Researcher: The surface the binder covers is a mixed one: two short strand stretches and the loops beside them, with a little of a helix at the edge. It offers greasy and aromatic side chains, several lysines, a histidine and some polar residues. The target is a YcfA family protein from a Patescibacteria group bacterium, and the binder is an antibody Fv. Everything here, structures and binding effects alike, is computed; no laboratory measurement stands behind it.
Target: MPKLTQLKPREIEKILSNNGFVVNVSKSSHKQYFNPKTKAHTTVSFHSKAIPVGTLRSIIRQSQLNSDLFRR
Starting Fv, heavy then light: VH: EVQLVESGAEVKKPGSSVKVSCKASGGTLDNYVFSWVRQAPGQGLEWMGGIVPLFNYINYAQKFQGRVTITADRSTSTVYMELSGLRSEDTAVYYCAREPLSTGGELDALWGRGTLVTVSS VL: QSVLTQPPSASGTPGQRVTISCSGSSSNIGNNYVYWYQQLPGTAPKLLIYRNNKRPSGVPDRFSGSKSGTSASLAISGLRSEDEADYYCATYDDSSRGEVFGGGTKLTVL

Co-folded model of the target and the binder:
């Protein structure tokens, strides 16, 4: 099974939007997402060029999505 | 401690409108889903619609589409439900309920005590 | 009527285990989390179970939830007289893009 690796913020955003999340774009570099079905809520920082695996694991947990969606 | 304080009971004539308020006393609207659920006398619970103020996301049950309007005022931490074209079958207790947007932790739902709306001629 | 079907009534004696069913479809229970609410006479509903089988703080572990396919079940073990209430299942329904409640089950403790 491929290992979970760091992803770019826009790669994470695409996965979230493809899996039912809507976005709140604010003045902050941190975009917030929620899923109307599950009420799951997570935040993705667009400050960084890449999101480290540790932070990505937190995003996956908060999203309640299967981690396989985030593997290459 | 946060409480959901609903406006008082109302008696309405058929064809009129009612607007029920739900104040999140001691709290904020941010990071929550608010729902309106009604219960006619002796009947079950019926979801009317919900709002997520942070995302300006509103959805309505199909049965009430066109008659119900749900809004939020973040400055007063108050959510509103307005139902128009009232009929006798709209006589019910109207509840507001709040649940947090989930980050994977415990879900803690709060309910108002309900607002009785009586529609009679 | 309701897209989620519950028996209208259930009963048990103190100390027994009772189950309350909730039947739906792939577009609701099959795809989405199930919630259970308790409504004691004359009061607002209270959340008992969220995300199929999890309990909020303060809900005794004698209340449990499960889900299989397009059906969900609430089990109450060690039944007590104070459990006499109406019980509702709820879930998101994909086709209506909103929440739906079951018709409710009146539980009587004999």
């Amino acid at each position: 099974m491929p290992k979970l690796t760091q992803l770019k913020p826009r790669e994470i955003e695409k996965i979230l939007s493809n899996n039912g999340f809507v976005v709140n774009v604010s003045k902050s570099s941190h975009k917030q997402y929620f899923n109307p079905k599950t009420k799951a809520h997570t935040t993705v920082s667009f400050h960084s060029k890449a999101i480290p695996v540790g932070t990505l694991r937190s995003i996956i947990r908060q999203s309640q999505l299967n981690s396989d969606l985030f593997r290459r | 401690e946060v409480q959901l304080v609903e406006s008082g009971a109302e008696v309405k004539k058929p064809g009129s409108s009612v607007k029920v308020s739900c104040k999140a006393s001691g709290g904020t609207l941010d990071n929550y889903v608010f729902s309106w659920v009604r219960q006619a006398p002796g009947q079950g619970l019926e979801w009317m619609g919900g709002i997520v103020p942070l995302f300006n996301y509103i959805n309505y049950a199909q049965k009430f589409q066109g008659r119900v309007t749900i809004t939020a005022d973040r400055s007063t931490s108050t959510v509103y439900m307005e139902l128009s074209g009232l009929r006798s079958e709209d006589t019910a207790v109207y509840y507001c309920a709040r649940e947090p947007l989930s980050t994977g932790g415990e879900l803690d739902a709060l309910w108002g005590r309900g607002t009785l709306v009586t529609v009679s001629s | 009527q309701s897209v989620l079907t519950q028996p209208p009534s259930a009963s048990g004696t103190p100390g027994q285990r009772v189950t309350i069913s909730c039947s739906g479809s792939s577009s609701n229970i099959g795809n989405n989390y199930v919630y259970w609410y308790q409504q004691l006479p004359g009061t607002a509903p209270k959340l008992l179970i969220y995300r199929n089988n999890k309990r909020p703080s303060g809900v005794p572990d004698r209340f449990s939830g499960s889900k299989s396919g397009t059906s969900a079940s609430l089990a109450i073990s060690g039944l007590r007289s104070e459990d006499e209430a109406d019980y509702y299942c709820a879930t998101y329904d994909d086709s209506s893009r909103g929440e739906v409640f079951g018709g409710g089950t009146k539980l009587t403790v004999l």
H: and L: mark the binder's two chains, each numbered straight along its sequence. A residue without a prefix belongs to the target. What holds the starting template in place?

Modeller: In the model, the heavy chain covers the greasy part. H:F55 in CDR-H2 spreads over V23, N24, Q32, Y33, F34 and H41, while H:V52 and H:Y57 also press on F34. In CDR-H3, H:L101 reaches F34, K39 and H41, and H:S102 pairs backbone to backbone with K39 and H41. The light chain handles charge: L:D94 forms a salt bridge with K37, and L:E99 forms one with K39.

Researcher: Start with the light chain's CDR-L3: L:Y92->L / L:D94->I. L:Y92 lies against K37, and L:D94 holds its salt bridge to the same lysine. What does this mutant do?

Modeller: It comes out behind in the prediction, so the template stays as it was. L:L92 still rests on K37, but L:I94 has no lasting contact. H:E99 picks up a salt bridge with K39, which doesn't make up the difference. A likely reason is that K37 loses its negatively charged partner, though the two changes can't be separated here.

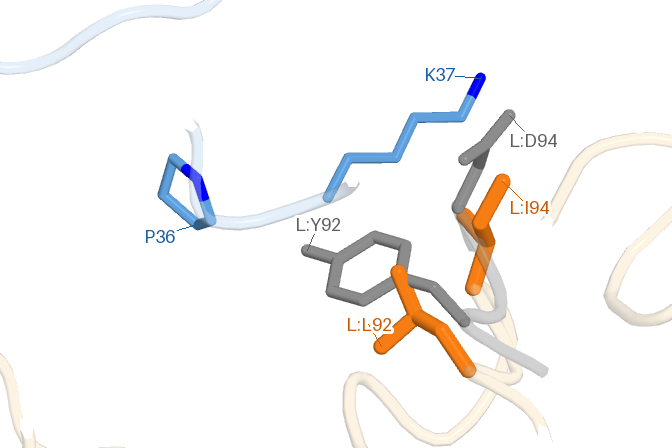
L:Y92->L / L:D94->I beside target residues P36 and K37, with the old side chains gray, the new ones orange and the target blue. Each close-up shows one of several predicted models, with close polar atoms joined by dashes; the text counts only contacts that most of the models share.

Researcher: Now the heavy chain: H:L54->N / H:G104->N. H:L54, in CDR-H2, gives a backbone hydrogen bond to N24. H:G104, in CDR-H3, has no steady contact.

Modeller: Computed binding is essentially level, and the template is kept. H:N54 keeps the backbone bond to N24, and H:N104 still touches nothing steadily. Nearby, H:N31 gains contact with H41 and H:Y57 with V22, while H:S102 loses its hydrogen bond to Q64. Those gains and losses may offset one another.

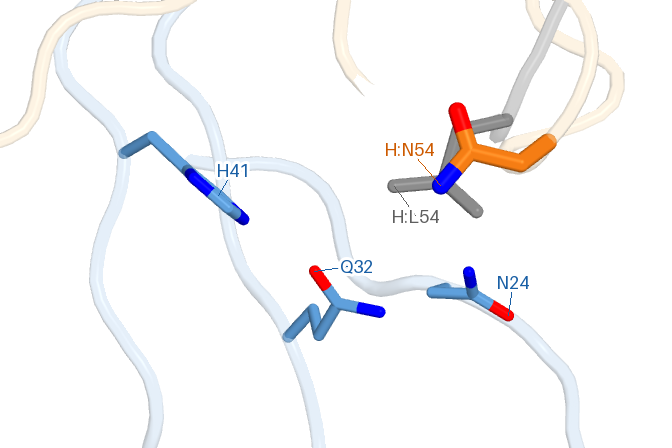
H:L54->N near target residues N24, Q32 and H41.

Researcher: Next, two large side chains are cut back to nothing: H:F55->G / H:L101->G. H:F55 has the broadest contact in the interface, and H:L101 touches F34, K39 and H41. How does it fare?

Modeller: Computed binding goes down by a large margin, and the template stands. The model no longer places the binder with any confidence, so there are no new contacts to read. Glycine has no side chain to cover the greasy and aromatic surface, which probably explains much of the drop. How much belongs to each position is unknown.

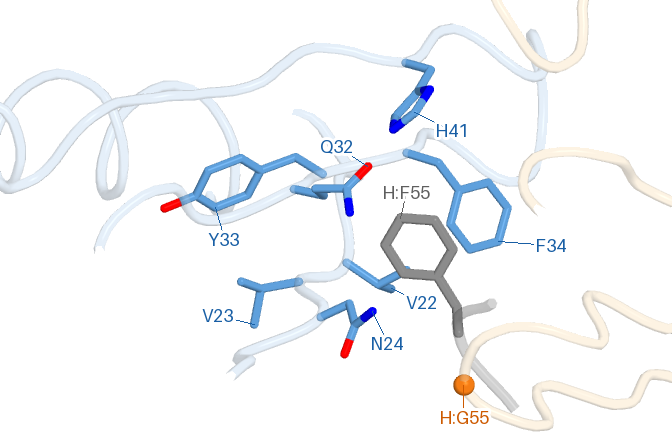
H:F55->G laid onto the earlier design's pose, with target residues V22, V23, N24, Q32, Y33, F34 and H41.

Researcher: What if H:L101 becomes aromatic instead, as H:L101->F? The leucine lies over F34, K39 and H41.

Modeller: No real difference in the prediction, so the template keeps its leucine. H:F101 stays on F34 and H41 but leaves K39, which H:S102 now touches. H:V33 gains F34 as H:Y57 loses it, and both H:T103's contact and H:S102's backbone pairing with H41 disappear. Both side chains are large and greasy, which may be why either is tolerated.

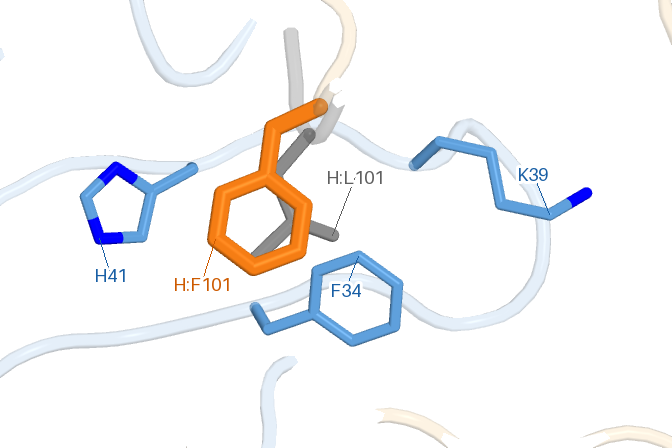
H:L101->F near target residues F34, K39 and H41.

Researcher: Staying in CDR-H3, take H:S102->D / H:L107->I. H:S102 pairs through its backbone with K39 and H41 and hydrogen-bonds to Q64. H:L107 has no steady target contact.

Modeller: This mutant comes out ahead in the prediction. H:D102 and H:I107 are carried forward in the new template. Yet the contacts at both positions are just what they were. A negative charge at 102 may suit a surface with several lysines, but that is only an inference, and the change at 107 could share the credit.

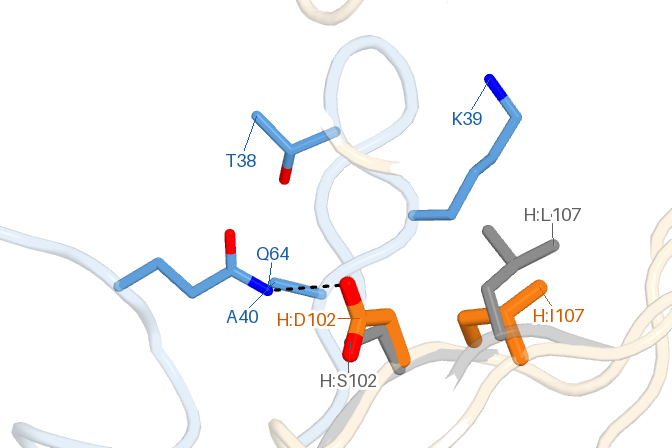
H:S102->D / H:L107->I near target residues T38, K39, A40 and Q64.

Researcher: On that template, consider H:V52->P in CDR-H2. The valine presses on F34.

Modeller: It falls behind in the prediction, and valine stays. H:P52 still meets F34, and H:V33 now does too, but H:Y57 lets go of F34. H:E99 gains a salt bridge with K39, while L:Y33 loses its hydrogen bond to Q64. Proline is rigid and may disturb the loop that also carries H:Y57.

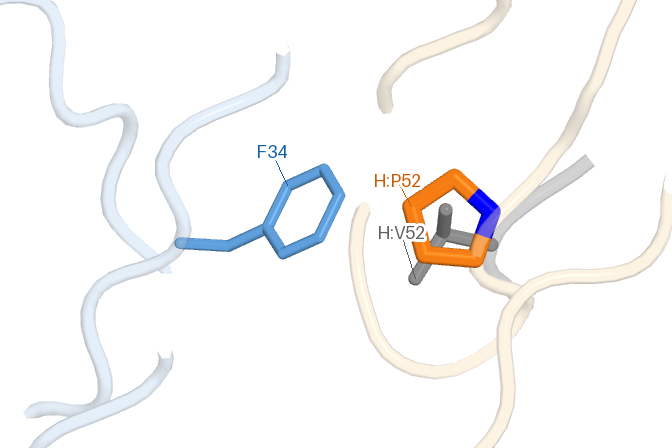
H:V52->P near target residue F34.

Researcher: Then H:V33->M / H:L54->K. H:V33, in CDR-H1, touches K39; H:L54 has its backbone bond to N24. Would longer side chains help?

Modeller: Computed binding goes down, so neither change is kept. On contacts alone one might expect the opposite: H:M33 still touches K39, H:K54 keeps the N24 bond and adds contact and a hydrogen bond with Q32, and H:E99 reaches K39. The contacts don't explain the loss, and it can't be pinned on either change.

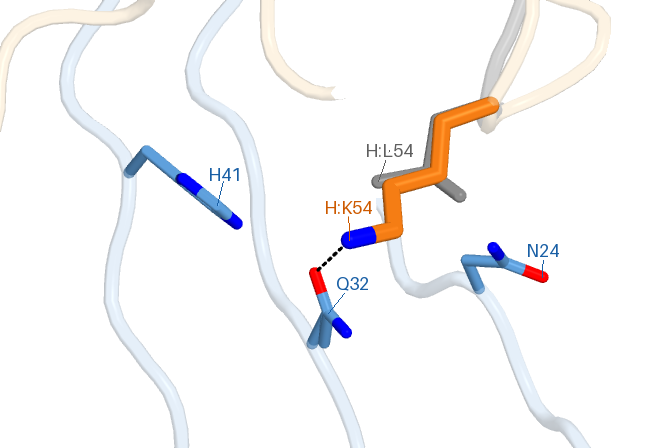
H:L54->K near target residues N24, Q32 and H41.

Researcher: What about two isoleucines side by side, H:L54->I / H:F55->I? The first position bonds to N24 through its backbone; the second is the broad aromatic contact.

Modeller: Behind the template again, which is unchanged. H:I54 keeps its backbone bond, but H:I55 reaches only N24, Q32 and F34, giving up V23, Y33 and H41. New contacts from H:V33 to F34, H:Y57 to V22 and H:E99 to K39 don't rescue it. Isoleucine is smaller than phenylalanine and lacks its flat ring, a plausible cause, although the change at 54 came along with it.

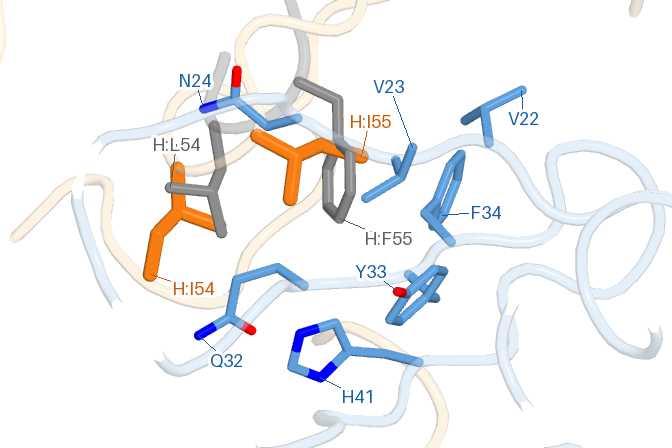
H:L54->I / H:F55->I near target residues V22, V23, N24, Q32, Y33, F34 and H41.

Researcher: A single change now: H:Y57->S. The tyrosine, in CDR-H2, lies against F34 and P36.

Modeller: The mutant lands far behind in the prediction, and tyrosine stays. The model finds no trustworthy arrangement for the complex. Since this is the only change, the loss belongs to it. Serine is probably too small to replace the aromatic ring over F34 and P36.

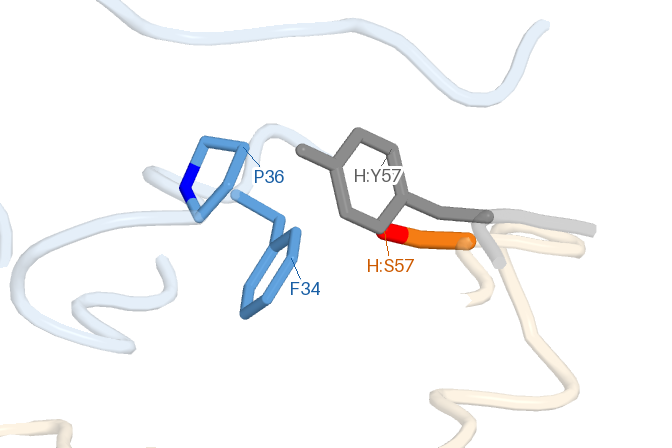
H:Y57->S near target residues F34 and P36.

Researcher: And a charged residue at that position, together with a bulky one in CDR-H3: H:Y57->R / H:D102->W? H:Y57 covers F34 and P36; H:D102 has its backbone pairing with K39 and H41 and its hydrogen bond to Q64.

Modeller: Computed binding goes down sharply, and the template doesn't move. Again no reliable pose emerges, so the new side chains have no contacts to report. Arginine is long, but it is charged and not aromatic, a poor match for a phenylalanine and a proline. Tryptophan also removes the negative charge at 102, and the two effects can't be told apart.

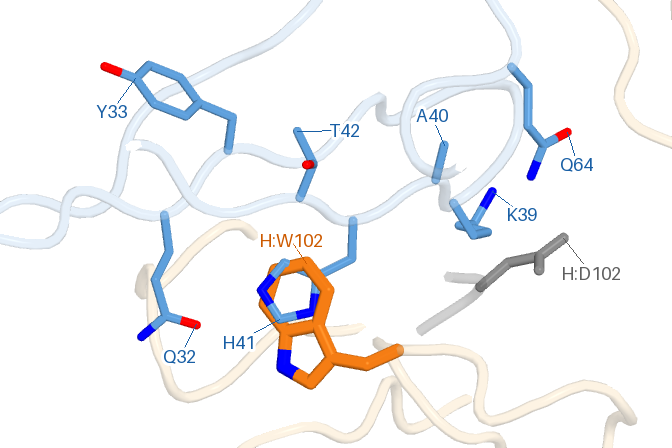
H:D102->W laid onto the earlier design's pose, with target residues Q32, Y33, K39, A40, H41, T42 and Q64.

Researcher: Suppose arginine at 57 is paired with a milder change, H:Y57->R / H:L101->M. In the current template H:L101 touches F34 and H41.

Modeller: It is far behind as well, and both original residues remain. The binder's placement is once more uncertain. Arginine at 57 is the likelier cause, because losing the tyrosine is costly by itself in the serine mutant. Methionine at 101 isn't tested alone, so it is neither cleared nor blamed.

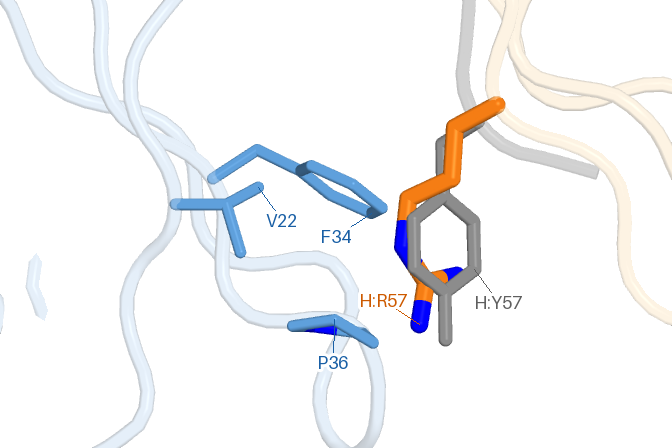
H:Y57->R laid onto the earlier design's pose, with target residues V22, F34 and P36.

Researcher: Now one change on each chain: H:T103->E / L:D94->A. H:T103 sits against H41, and L:D94 holds the salt bridge with K37.

Modeller: The prediction drops a long way, and the template is retained. No dependable pose is left to inspect. Alanine can't offer K37 a negative charge, which may contribute. What glutamate does at 103 stays open, since it is seen only in this pair.

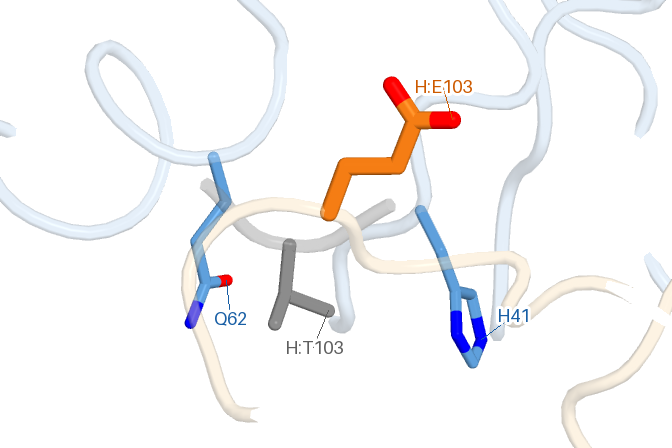
H:T103->E laid onto the earlier design's pose, with target residues H41 and Q62.

Researcher: Back to H:V52, which presses on F34. H:V52->I adds very little bulk. What does the model make of it?

Modeller: It comes out far behind, surprisingly so for such a small step, and valine stays. H:I52 still packs against F34, and no other contact is reported gained or lost. The contacts give no explanation, so the result is best taken as a warning about this position, without a mechanism.

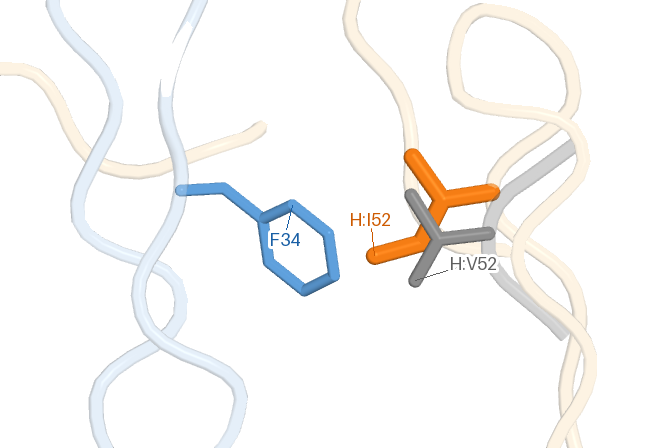
H:V52->I near target residue F34.

Researcher: H:L54->N appeared earlier with a partner change. Here it is alone, on the template with H:D102 and H:I107. The leucine gives its backbone bond to N24.

Modeller: This time it comes out ahead, and H:N54 joins the template. The backbone bond to N24 is gone, and H:N54 only grazes N24, V25 and Q32. H:F55 also loses H41, but H:N31 now touches H41 and hydrogen-bonds to Q32. A polar, uncharged side chain may simply sit better than leucine beside N24 and Q32. The earlier level result had both a different template and the extra change at 104, so it doesn't settle the matter.

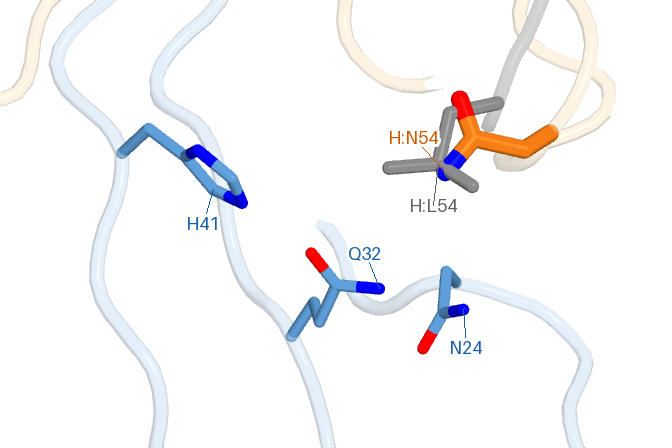
H:L54->N, on the later template, near target residues N24, Q32 and H41.

Researcher: Next, H:P100->K / L:N32->G. H:P100, in CDR-H3, has no steady contact, and L:N32, in CDR-L1, makes only slight contact with K37.

Modeller: Computed binding goes up, and both changes enter the template. Neither new residue does more than the old one: H:K100 has no steady contact, and L:G32 still just brushes K37. Elsewhere, L:Y33 gains T38 and L:Y92 gains P36. Why those contacts appear, and which change matters, the model doesn't show.

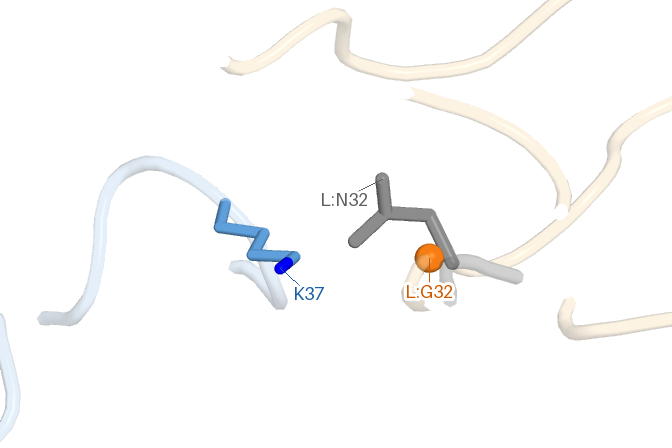
L:N32->G near target residue K37.

Researcher: Which design is best overall, then?

Modeller: This one, which carries H:L54->N / H:P100->K / H:S102->D / H:L107->I / L:N32->G relative to the start. It is predicted to bind far better than the starting Fv, with a confident modelled interface. Whether it truly binds is unknown.
Best design, heavy then light: VH: EVQLVESGAEVKKPGSSVKVSCKASGGTLDNYVFSWVRQAPGQGLEWMGGIVPNFNYINYAQKFQGRVTITADRSTSTVYMELSGLRSEDTAVYYCAREKLDTGGEIDALWGRGTLVTVSS VL: QSVLTQPPSASGTPGQRVTISCSGSSSNIGNGYVYWYQQLPGTAPKLLIYRNNKRPSGVPDRFSGSKSGTSASLAISGLRSEDEADYYCATYDDSSRGEVFGGGTKLTVL

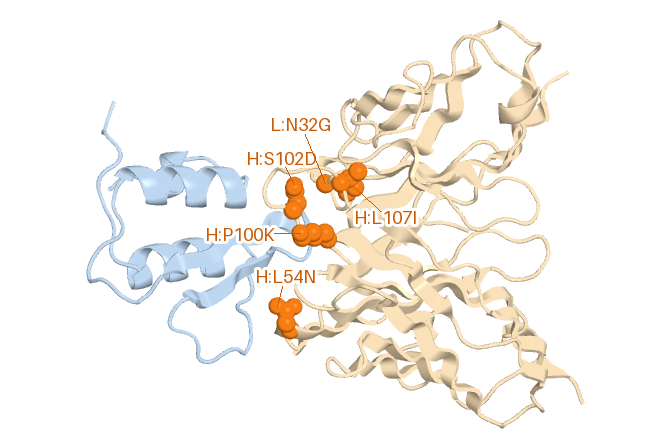
The whole final complex, target pale blue and binder pale orange, with the side chains that differ from the start as orange spheres.

Researcher: So what does this target want from a binder?

Modeller: Above all, the predictions favor an aromatic group over F34 and P36. H:Y57 fills that role, and serine there is heavily penalized; arginine does badly in both pairs that include it. Beside it, H:F55 looks best left as a broad aromatic, though its glycine and isoleucine versions each came with another change. H:V52 should stay valine, since both proline and isoleucine lose ground.

In CDR-H3, position 101 wants a large greasy side chain: leucine and phenylalanine score alike. Aspartate at 102 is favored, with the caveat that it arrived with H:I107. At 54, asparagine is the best supported choice; lysine and isoleucine fell behind, but only in company.

On the light chain, keep a negative charge at L:D94 for K37. Both mutants that remove it do worse, though neither isolates it. L:E99 plays the matching role for K39 in the model, but is never varied.

What to avoid is stripping away the aromatic and greasy cover on F34, or putting a charge where H:Y57 sits. Extra contacts aren't a safe guide either: several mutants gain a salt bridge to K39 and still fall behind.